# Tuning a nanobody against a DUF503 protein

A lone histidine sits on the helical side of this site, among glutamates and next to a sheet that mixes acidic and hydrophobic side chains. The target is a DUF503 domain-containing protein from Desulfuromonadales, and the binder is a nanobody. All structures and binding effects here come from computation, not experiment.

Target sequence: MVVGVLRLDIRLYDTQSLKQKRSQVNKITARLRSRYPVSVAEVGCQDLLQRAVIGLSMTAGSESQLESVFHKVESEIESCGFAELLDTDVEFLHYGEDFS

Starting nanobody: QVQLQESGGGTVQPGGSLKLSCSAAPEIFNRKAVGGWFRQAPGQEREFVAGIRRLFGTAYYADSVKGRFTISRDNAMNAVYLQMNSVKAEDTAVYYCAAFNYAGSLRYAEDYDYWGQGTQVTVSS

A model of the two together, with the target as the first chain:
């Protein structure tokens, strides 16, 4: 069993209020949740209007399976039409028969 | 000293194909690096063509080249490539390889720290 943890640093275009920002971040997280078998939330830059940090996790049988989804997650950010991906961090955590 | 090295430029007929290559030291094309291609035609501003995030190989394109150009990476060779297919006269420009390896916009030339010298691509009949 492998757990992938992904940190996405994003820019939001032209947000003018925290209410608008929460709405846009909710659109991103809802889209990711609906399309991929992931847990996802805003985890940083909550008080910045044009920045957000999104944390995401997924469980799979291999790193390769996680990476195929994570590349699609990266592509999804710009497809929202109001966001741009600035940075990505990833960690893979191995569990199960190896119990490390 | 040249930190990025482009190759593969030249003359190609409309509808033809050309492959550009860019290589760099491993510290430039590290795990989190972004590799990008920009171009500049005479009398025009430099414009984004394509970019790739090295971590998962996620590729991004300008609308003007989508479906015709493919950016790819070779992590073992510390290289990125631009496959140019179905080329048009408006693709004539100097093509620059560029890179950065921390947070930034891959579409914005000013976020790139490393630049090649450029390679000429000419599309003519």
């Amino acid at each position: 069993m492998v757990v992938g943890v992904l940190r996405l640093d994003i820019r939001l275009y032209d947000t003018q209020s925290l209410k608008q920002k929460r709405s846009q971040v909710n659109k991103i997280t809802a889209r990711l949740r609906s399309r991929y078998p992931v847990s996802v939330a805003e985890v940083g830059c909550q008080d910045l209007l044009q920045r957000a940090v999104i944390g995401l996790s997924m469980t799979a049988g291999s790193e390769s399976q996680l990476e195929s989804v994570f590349h699609k997650v990266e592509s999804e950010i710009e497809s929202c039409g109001f966001a741009e991906l600035l940075d990505t961090d990833v960690e893979f955590l191995h569990y199960g028969e190896d119990f490390s | 000293q040249v930190q990025l090295q482009e190759s593969g430029g030249g003359t190609v007929q409309p509808g033809g194909s050309l492959k550009l290559s860019c290589s760099a030291a491993p510290e430039i094309f590290n795990r989190k690096a972004v590799g990008g291609w920009f171009r500049q035609a005479p009398g025009q501003e430099r414009e984004f063509v394509a970019g790739i995030r090295r971590l998962f190989g996620t590729a991004y394109y300008a609308d003007s080249v989508k479906g015709r150009f493919t950016i790819s990476r070779d992590n073992a060779m510390n290289a990125v490539y631009l496959q140019m297919n179905s080329v048009k006269a408006e693709d004539t420009a100097v093509y620059y390889c560029a890179a950065f390896n921390y947070a930034g916009s891959l579409r914005y030339a000013e976020d790139y720290d490393y630049w090649g010298q450029g390679t000429q691509v000419t599309v003519s009949s």

Numbering runs sequentially along each chain, without an antibody scheme. Every swap is in the binder, and each variant is built on and compared with the baseline, the best design so far.

## L55->D + F56->R + G104->F

Q: Is this variant predicted to bind more weakly than the baseline, or more strongly?

A: Far more weakly, by prediction, with no reliable pose. In the baseline, CDR2's L55 lies against target T88 and V90, while F56 nestles among target L6, E67, F70, H71, E74 and V90. CDR3's G104 forms a backbone hydrogen bond with target L86. Burying charges and crowding that bond could both be costly.

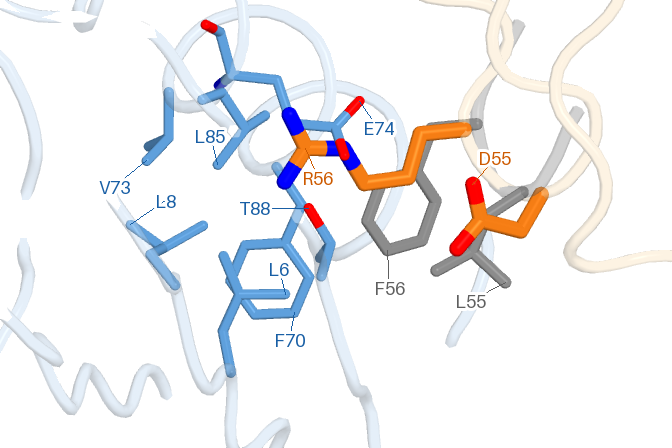
F56->R and L55->D overlaid on the baseline pose near target L6, F70 and T88, with old side chains gray, new ones orange and target residues blue. Each close-up shows one of several predicted models, with close polar atoms joined by dashes; the discussion ignores those that don't recur across predictions.

## R53->M + L55->W + T58->K

Q: Is predicted binding impaired by these swaps?

A: Yes, severely, in a prediction that yields no dependable complex. CDR2's R53 normally hydrogen-bonds to the backbone of target L85 and L86, and T58 to target E74. Methionine cannot donate such bonds, lysine is much longer than threonine, and tryptophan may overfill the leucine's space.

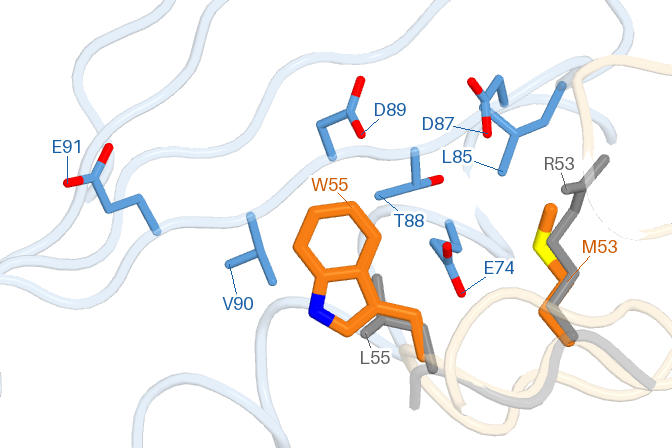
R53->M and L55->W overlaid on the baseline pose near target L85, T88 and V90.

## L55->Y + F56->W + Y102->F

Q: Is this variant expected to be worse at binding than the baseline?

A: Yes, it is predicted to be far worse, and its placement is uncertain. CDR3's Y102 only grazes target L86, so suspicion falls on the larger rings at binder 55 and 56. The patch around target V90 may lack room for them.

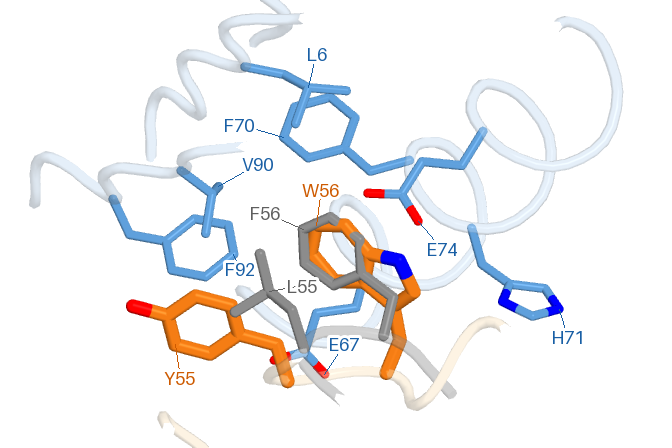
F56->W and L55->Y near target F70, H71 and V90.

## K32->T + F56->P + G104->D

Q: Are these swaps expected to hurt how the binder sticks?

A: Yes, they are predicted to hurt badly, leaving no trustworthy pose. Threonine cannot keep the salt bridges from CDR1's K32 to target D87 and D89. Proline removes the binder's F56 ring, and aspartate at 104 brings negative charge to an acidic surface. Any of these could be responsible.

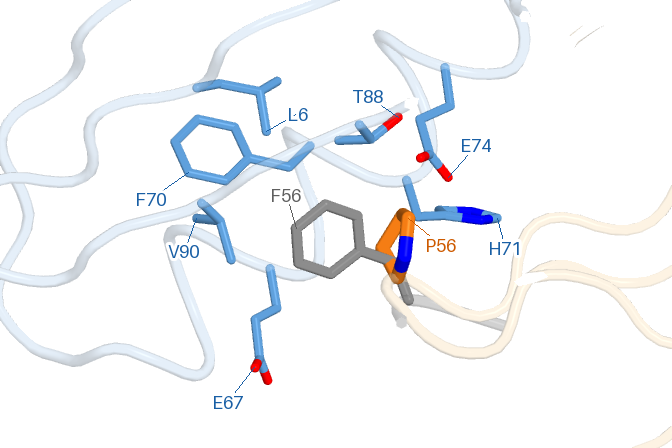
F56->P overlaid on the baseline pose near target L6, F70 and H71.

## R54->L

Q: Does this variant lose or gain computed affinity?

A: It gains predicted affinity and becomes the baseline. Neither arginine nor leucine at this CDR2 position touches the target steadily, so contacts do not explain the gain. An effect on loop shape is one possibility.

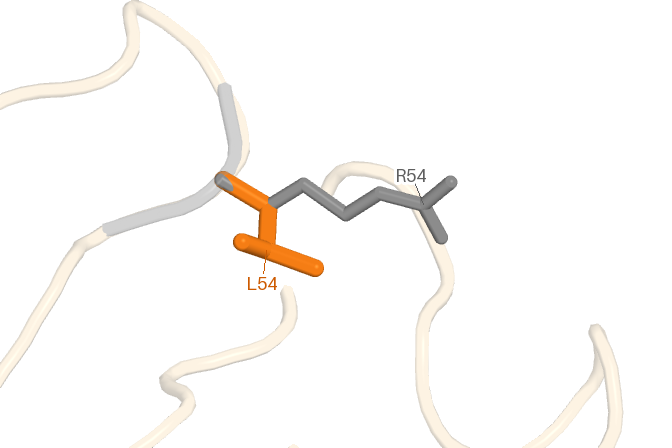
R54->L, with no target residue near enough to draw.

## L55->N

Q: How does modelled binding shift, if at all?

A: Computed binding shifts downward, and the baseline stays. Leucine rests against target T88 and V90, whereas asparagine only brushes V90. Binder K32 gains a hydrogen bond to the target's T88 backbone, evidently too little to compensate. This lone swap suggests that position 55 needs a hydrophobic side chain.

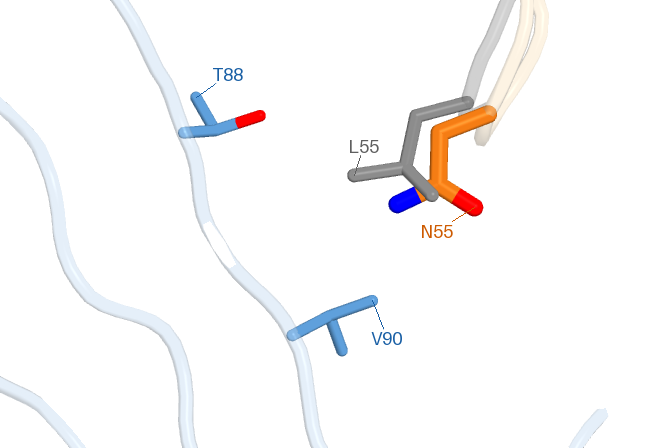
L55->N beside target T88 and V90.

## A33->S + A59->T + Y60->W

Q: Is this variant expected to bind more weakly or more strongly?

A: Probably neither, as the predictions are roughly equal, so the baseline stays. Binder positions 33 and 59 make no lasting target contact, while W60 extends the tyrosine's contact with target E78 to S79. Binder R53 gains a salt bridge to target E78, and target H71 trades a hydrogen bond with binder T58 for one with the F56 backbone. These changes seem to add little overall.

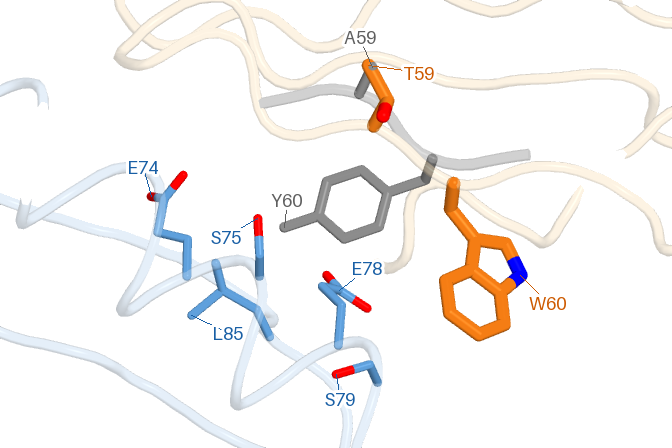
Y60->W and A59->T near target E78 and S79.

## F56->Y + G104->D + R107->W

Q: Is computed binding impaired here?

A: Yes, heavily, according to the prediction, and the binder finds no convincing position. Tryptophan forfeits the salt bridge from CDR3's R107 to target E78. Tyrosine adds a hydroxyl to a closely surrounded ring, and aspartate again replaces the backbone-bonded glycine. Their separate costs are unknown.

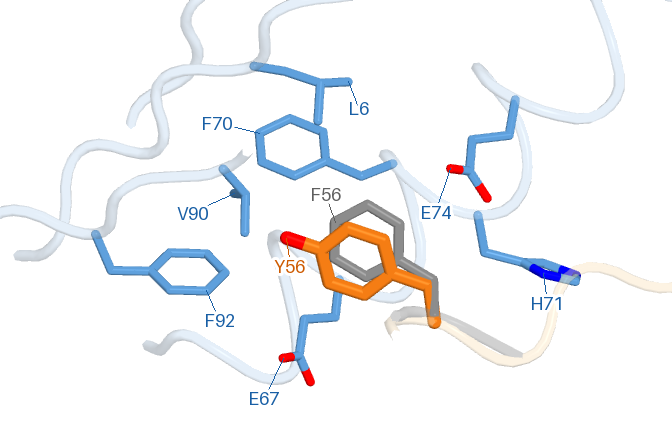
F56->Y overlaid on the baseline pose near target F70, H71 and V90.

## K32->R + A33->S + L54->R

Q: Is this variant predicted to be a worse binder than the baseline?

A: Yes, far worse by prediction, with no settled pose. Binder S33 and R54 have each appeared in designs that dock, which casts suspicion on R32. Its broader tip may fit target D87 and D89 less well than lysine's, although undoing the leucine at 54 probably contributes.

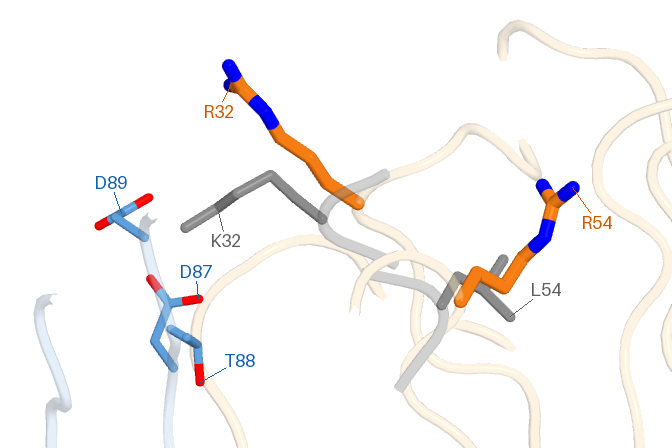
K32->R and L54->R overlaid on the baseline pose near target D87, T88 and D89.

## G57->Y + Y102->I + L106->I

Q: Would these swaps hurt the binder's predicted grip?

A: Yes, greatly, in the model, which cannot place the binder reliably. The original residues only skim the target: G57 at H71, Y102 at L86 and L106 at E84. Lost contacts therefore explain little. Replacing CDR2's glycine, or adding branching near the CDR3 backbone, may distort the loops.

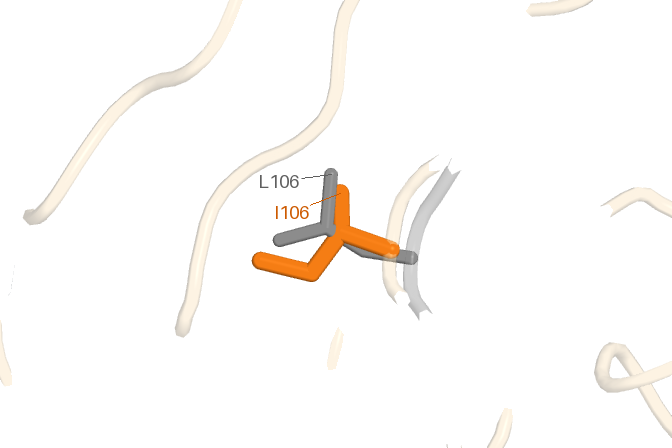
L106->I overlaid on the baseline pose, with no target residue near enough to draw.

## G104->L

Q: Is modelled affinity lost or gained?

A: Predicted affinity falls steeply, and no credible pose remains. Glycine lets the binder's backbone come close enough to bond with that of target L86, and a side chain probably obstructs this approach. This swap suffices alone, so the earlier phenylalanine and aspartate at 104 may have suffered similarly.

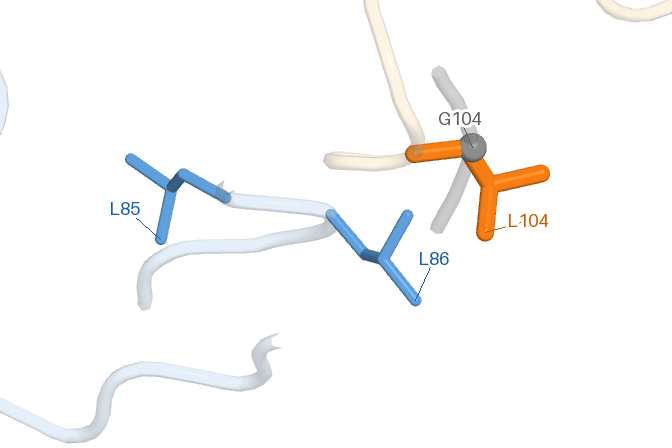
G104->L overlaid on the baseline pose beside target L85 and L86.

## A103->S + S105->G + L106->Q

Q: Which way does computed binding move, if at all?

A: Downward, in the prediction, so these CDR3 swaps are dropped. Binder S103 keeps alanine's contact with target D87, but G105 loses serine's hydrogen bond to target E84. Binder Q106 bonds to target E78, while R107 loses its salt bridge there. The losses seem to outweigh the gains, which also include binder K32 and R53 contacts with target T88 and L86.

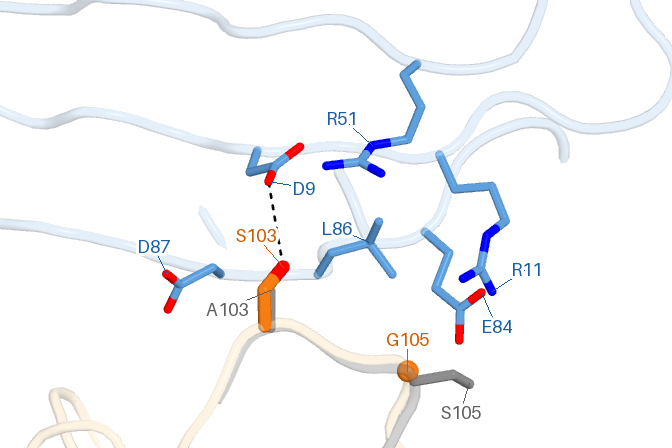
A103->S and S105->G near target E84, L86 and D87.

## A59->T + Y60->W + A103->R

Q: Is this variant predicted to bind more weakly or more strongly?

A: More strongly, by prediction, and it becomes the baseline. Where alanine meets only target D87, binder R103 also lies along L86 and forms a salt bridge with D9, despite the like charge of target R51 nearby. Binder R107 gains a bond to the target's E78 backbone, while R53 gains a salt bridge to E78 but loses its bond to L86. T59 and W60 brought no gain alongside S33, so R103 is the likeliest contributor.

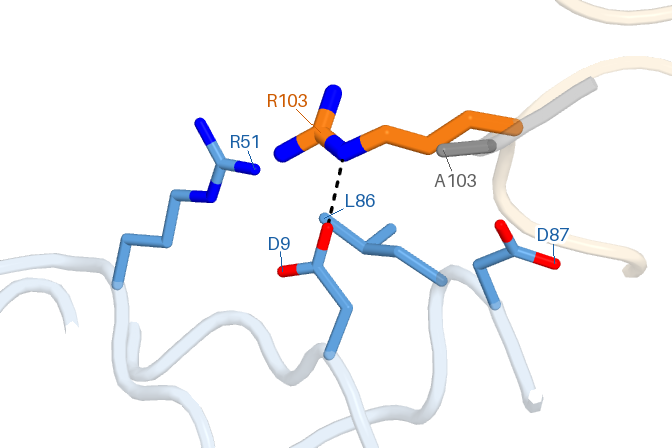
A103->R among target D9, R51, L86 and D87.

## L55->T + F56->P + T58->I

Q: Do these swaps impair predicted binding?

A: Yes, modelled binding is greatly impaired and the pose is unresolved. Threonine shrinks the binder's hydrophobic contact at 55, proline removes the ring of F56, whose backbone now also bonds to target H71, and isoleucine cannot hydrogen-bond to target E74. Together they probably dismantle much of CDR2's hold.

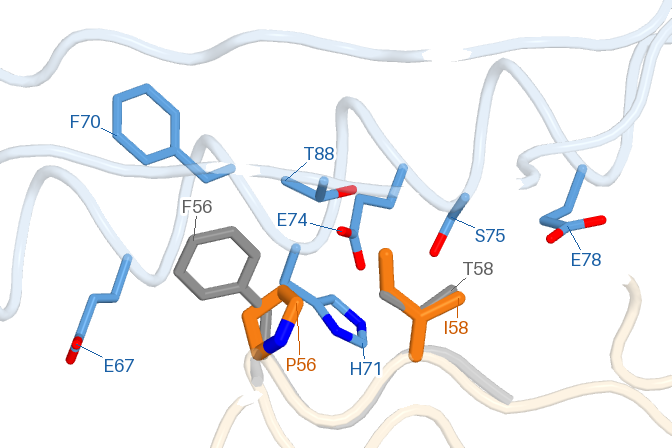
F56->P and T58->I overlaid on the baseline pose near target F70, H71 and E74.

## R53->K + F56->Y + L106->I

Q: Is this variant predicted to be worse at binding than the baseline?

A: Yes, it is expected to be far worse, with no well-defined complex. Binder R53 reaches both target E78 and the L85 backbone, which lysine's single amino group may not manage. Y56 and I106 each appeared in an earlier variant that also lost its pose, so blame remains uncertain.

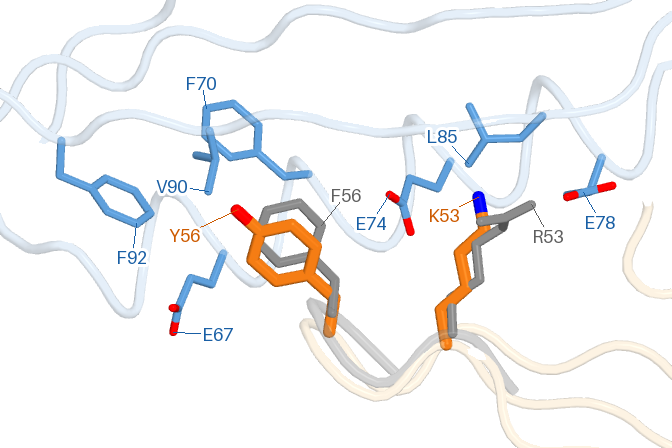
F56->Y and R53->K overlaid on the baseline pose near target F70, E78 and L85.

## A33->S + Y102->R + L106->M

Q: Are these swaps expected to hurt how the binder sticks?

A: No, they are predicted to help, and the variant becomes the baseline. Flexible M106 settles against target E78, which leucine only grazes. Binder R102 brushes target L86 and may suit the acidic surroundings, while S33 still has no steady contact. Binder K32 and R53 gain hydrogen bonds to the target's T88 and L86 backbones, though R53 loses its E78 salt bridge and W60 its contact with S79. No single swap can be credited.

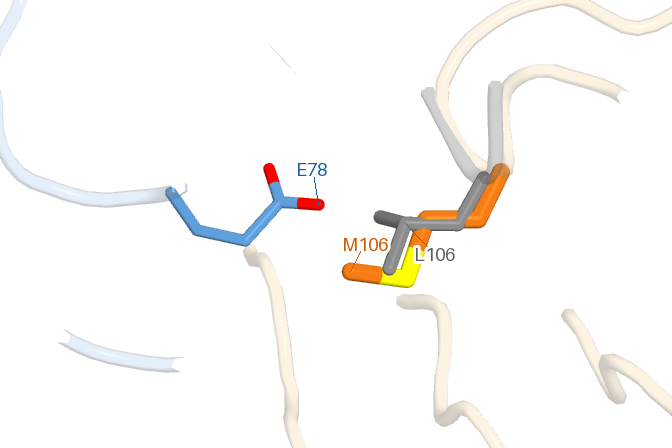
L106->M beside target E78.

## The final design

The best design carries A33->S + R54->L + A59->T + Y60->W + Y102->R + A103->R + L106->M. It is predicted to bind far better than the starting nanobody, with a confidently modelled interface.

Final nanobody: QVQLQESGGGTVQPGGSLKLSCSAAPEIFNRKSVGGWFRQAPGQEREFVAGIRLLFGTTWYADSVKGRFTISRDNAMNAVYLQMNSVKAEDTAVYYCAAFNRRGSMRYAEDYDYWGQGTQVTVSS

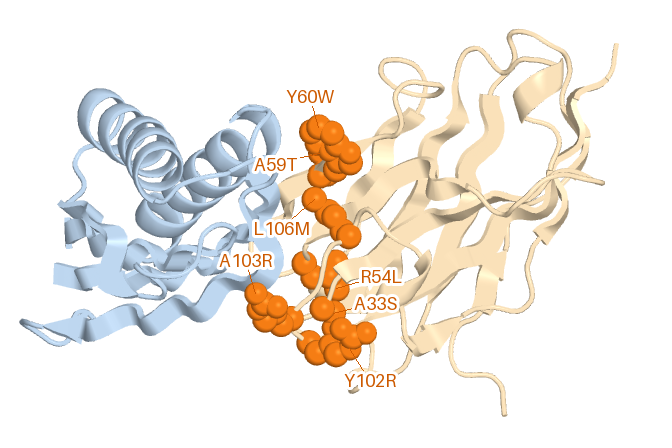
The whole final complex, with the target pale blue, the binder pale orange and side chains that differ from the start as orange spheres.

## What this target wants

The predictions favor a hydrophobic CDR2 tip, with leucine at binder 55 against target T88 and V90, and phenylalanine at 56 between helix and sheet. They also favor glycine at 104, whose backbone pairs with target L86.

Around this core, they favor positive charges and hydrogen-bond donors. Binder K32 meets target D87 and D89, R103 meets D9, and R107 meets E78 and E84. Binder R53 holds the target's L85 and L86 backbone, while the hydroxyls of T58 and S105 serve target E74 and E84. Binder W60 and M106 lie against target E78, and leucine is preferred to arginine at 54 for reasons the contacts do not reveal.

The clearest things to avoid are a bulky side chain at 104 and a polar one at 55. Replacing K32, R53, F56 or T58 also looks risky, even with similar residues, though those positions are tested only in combination.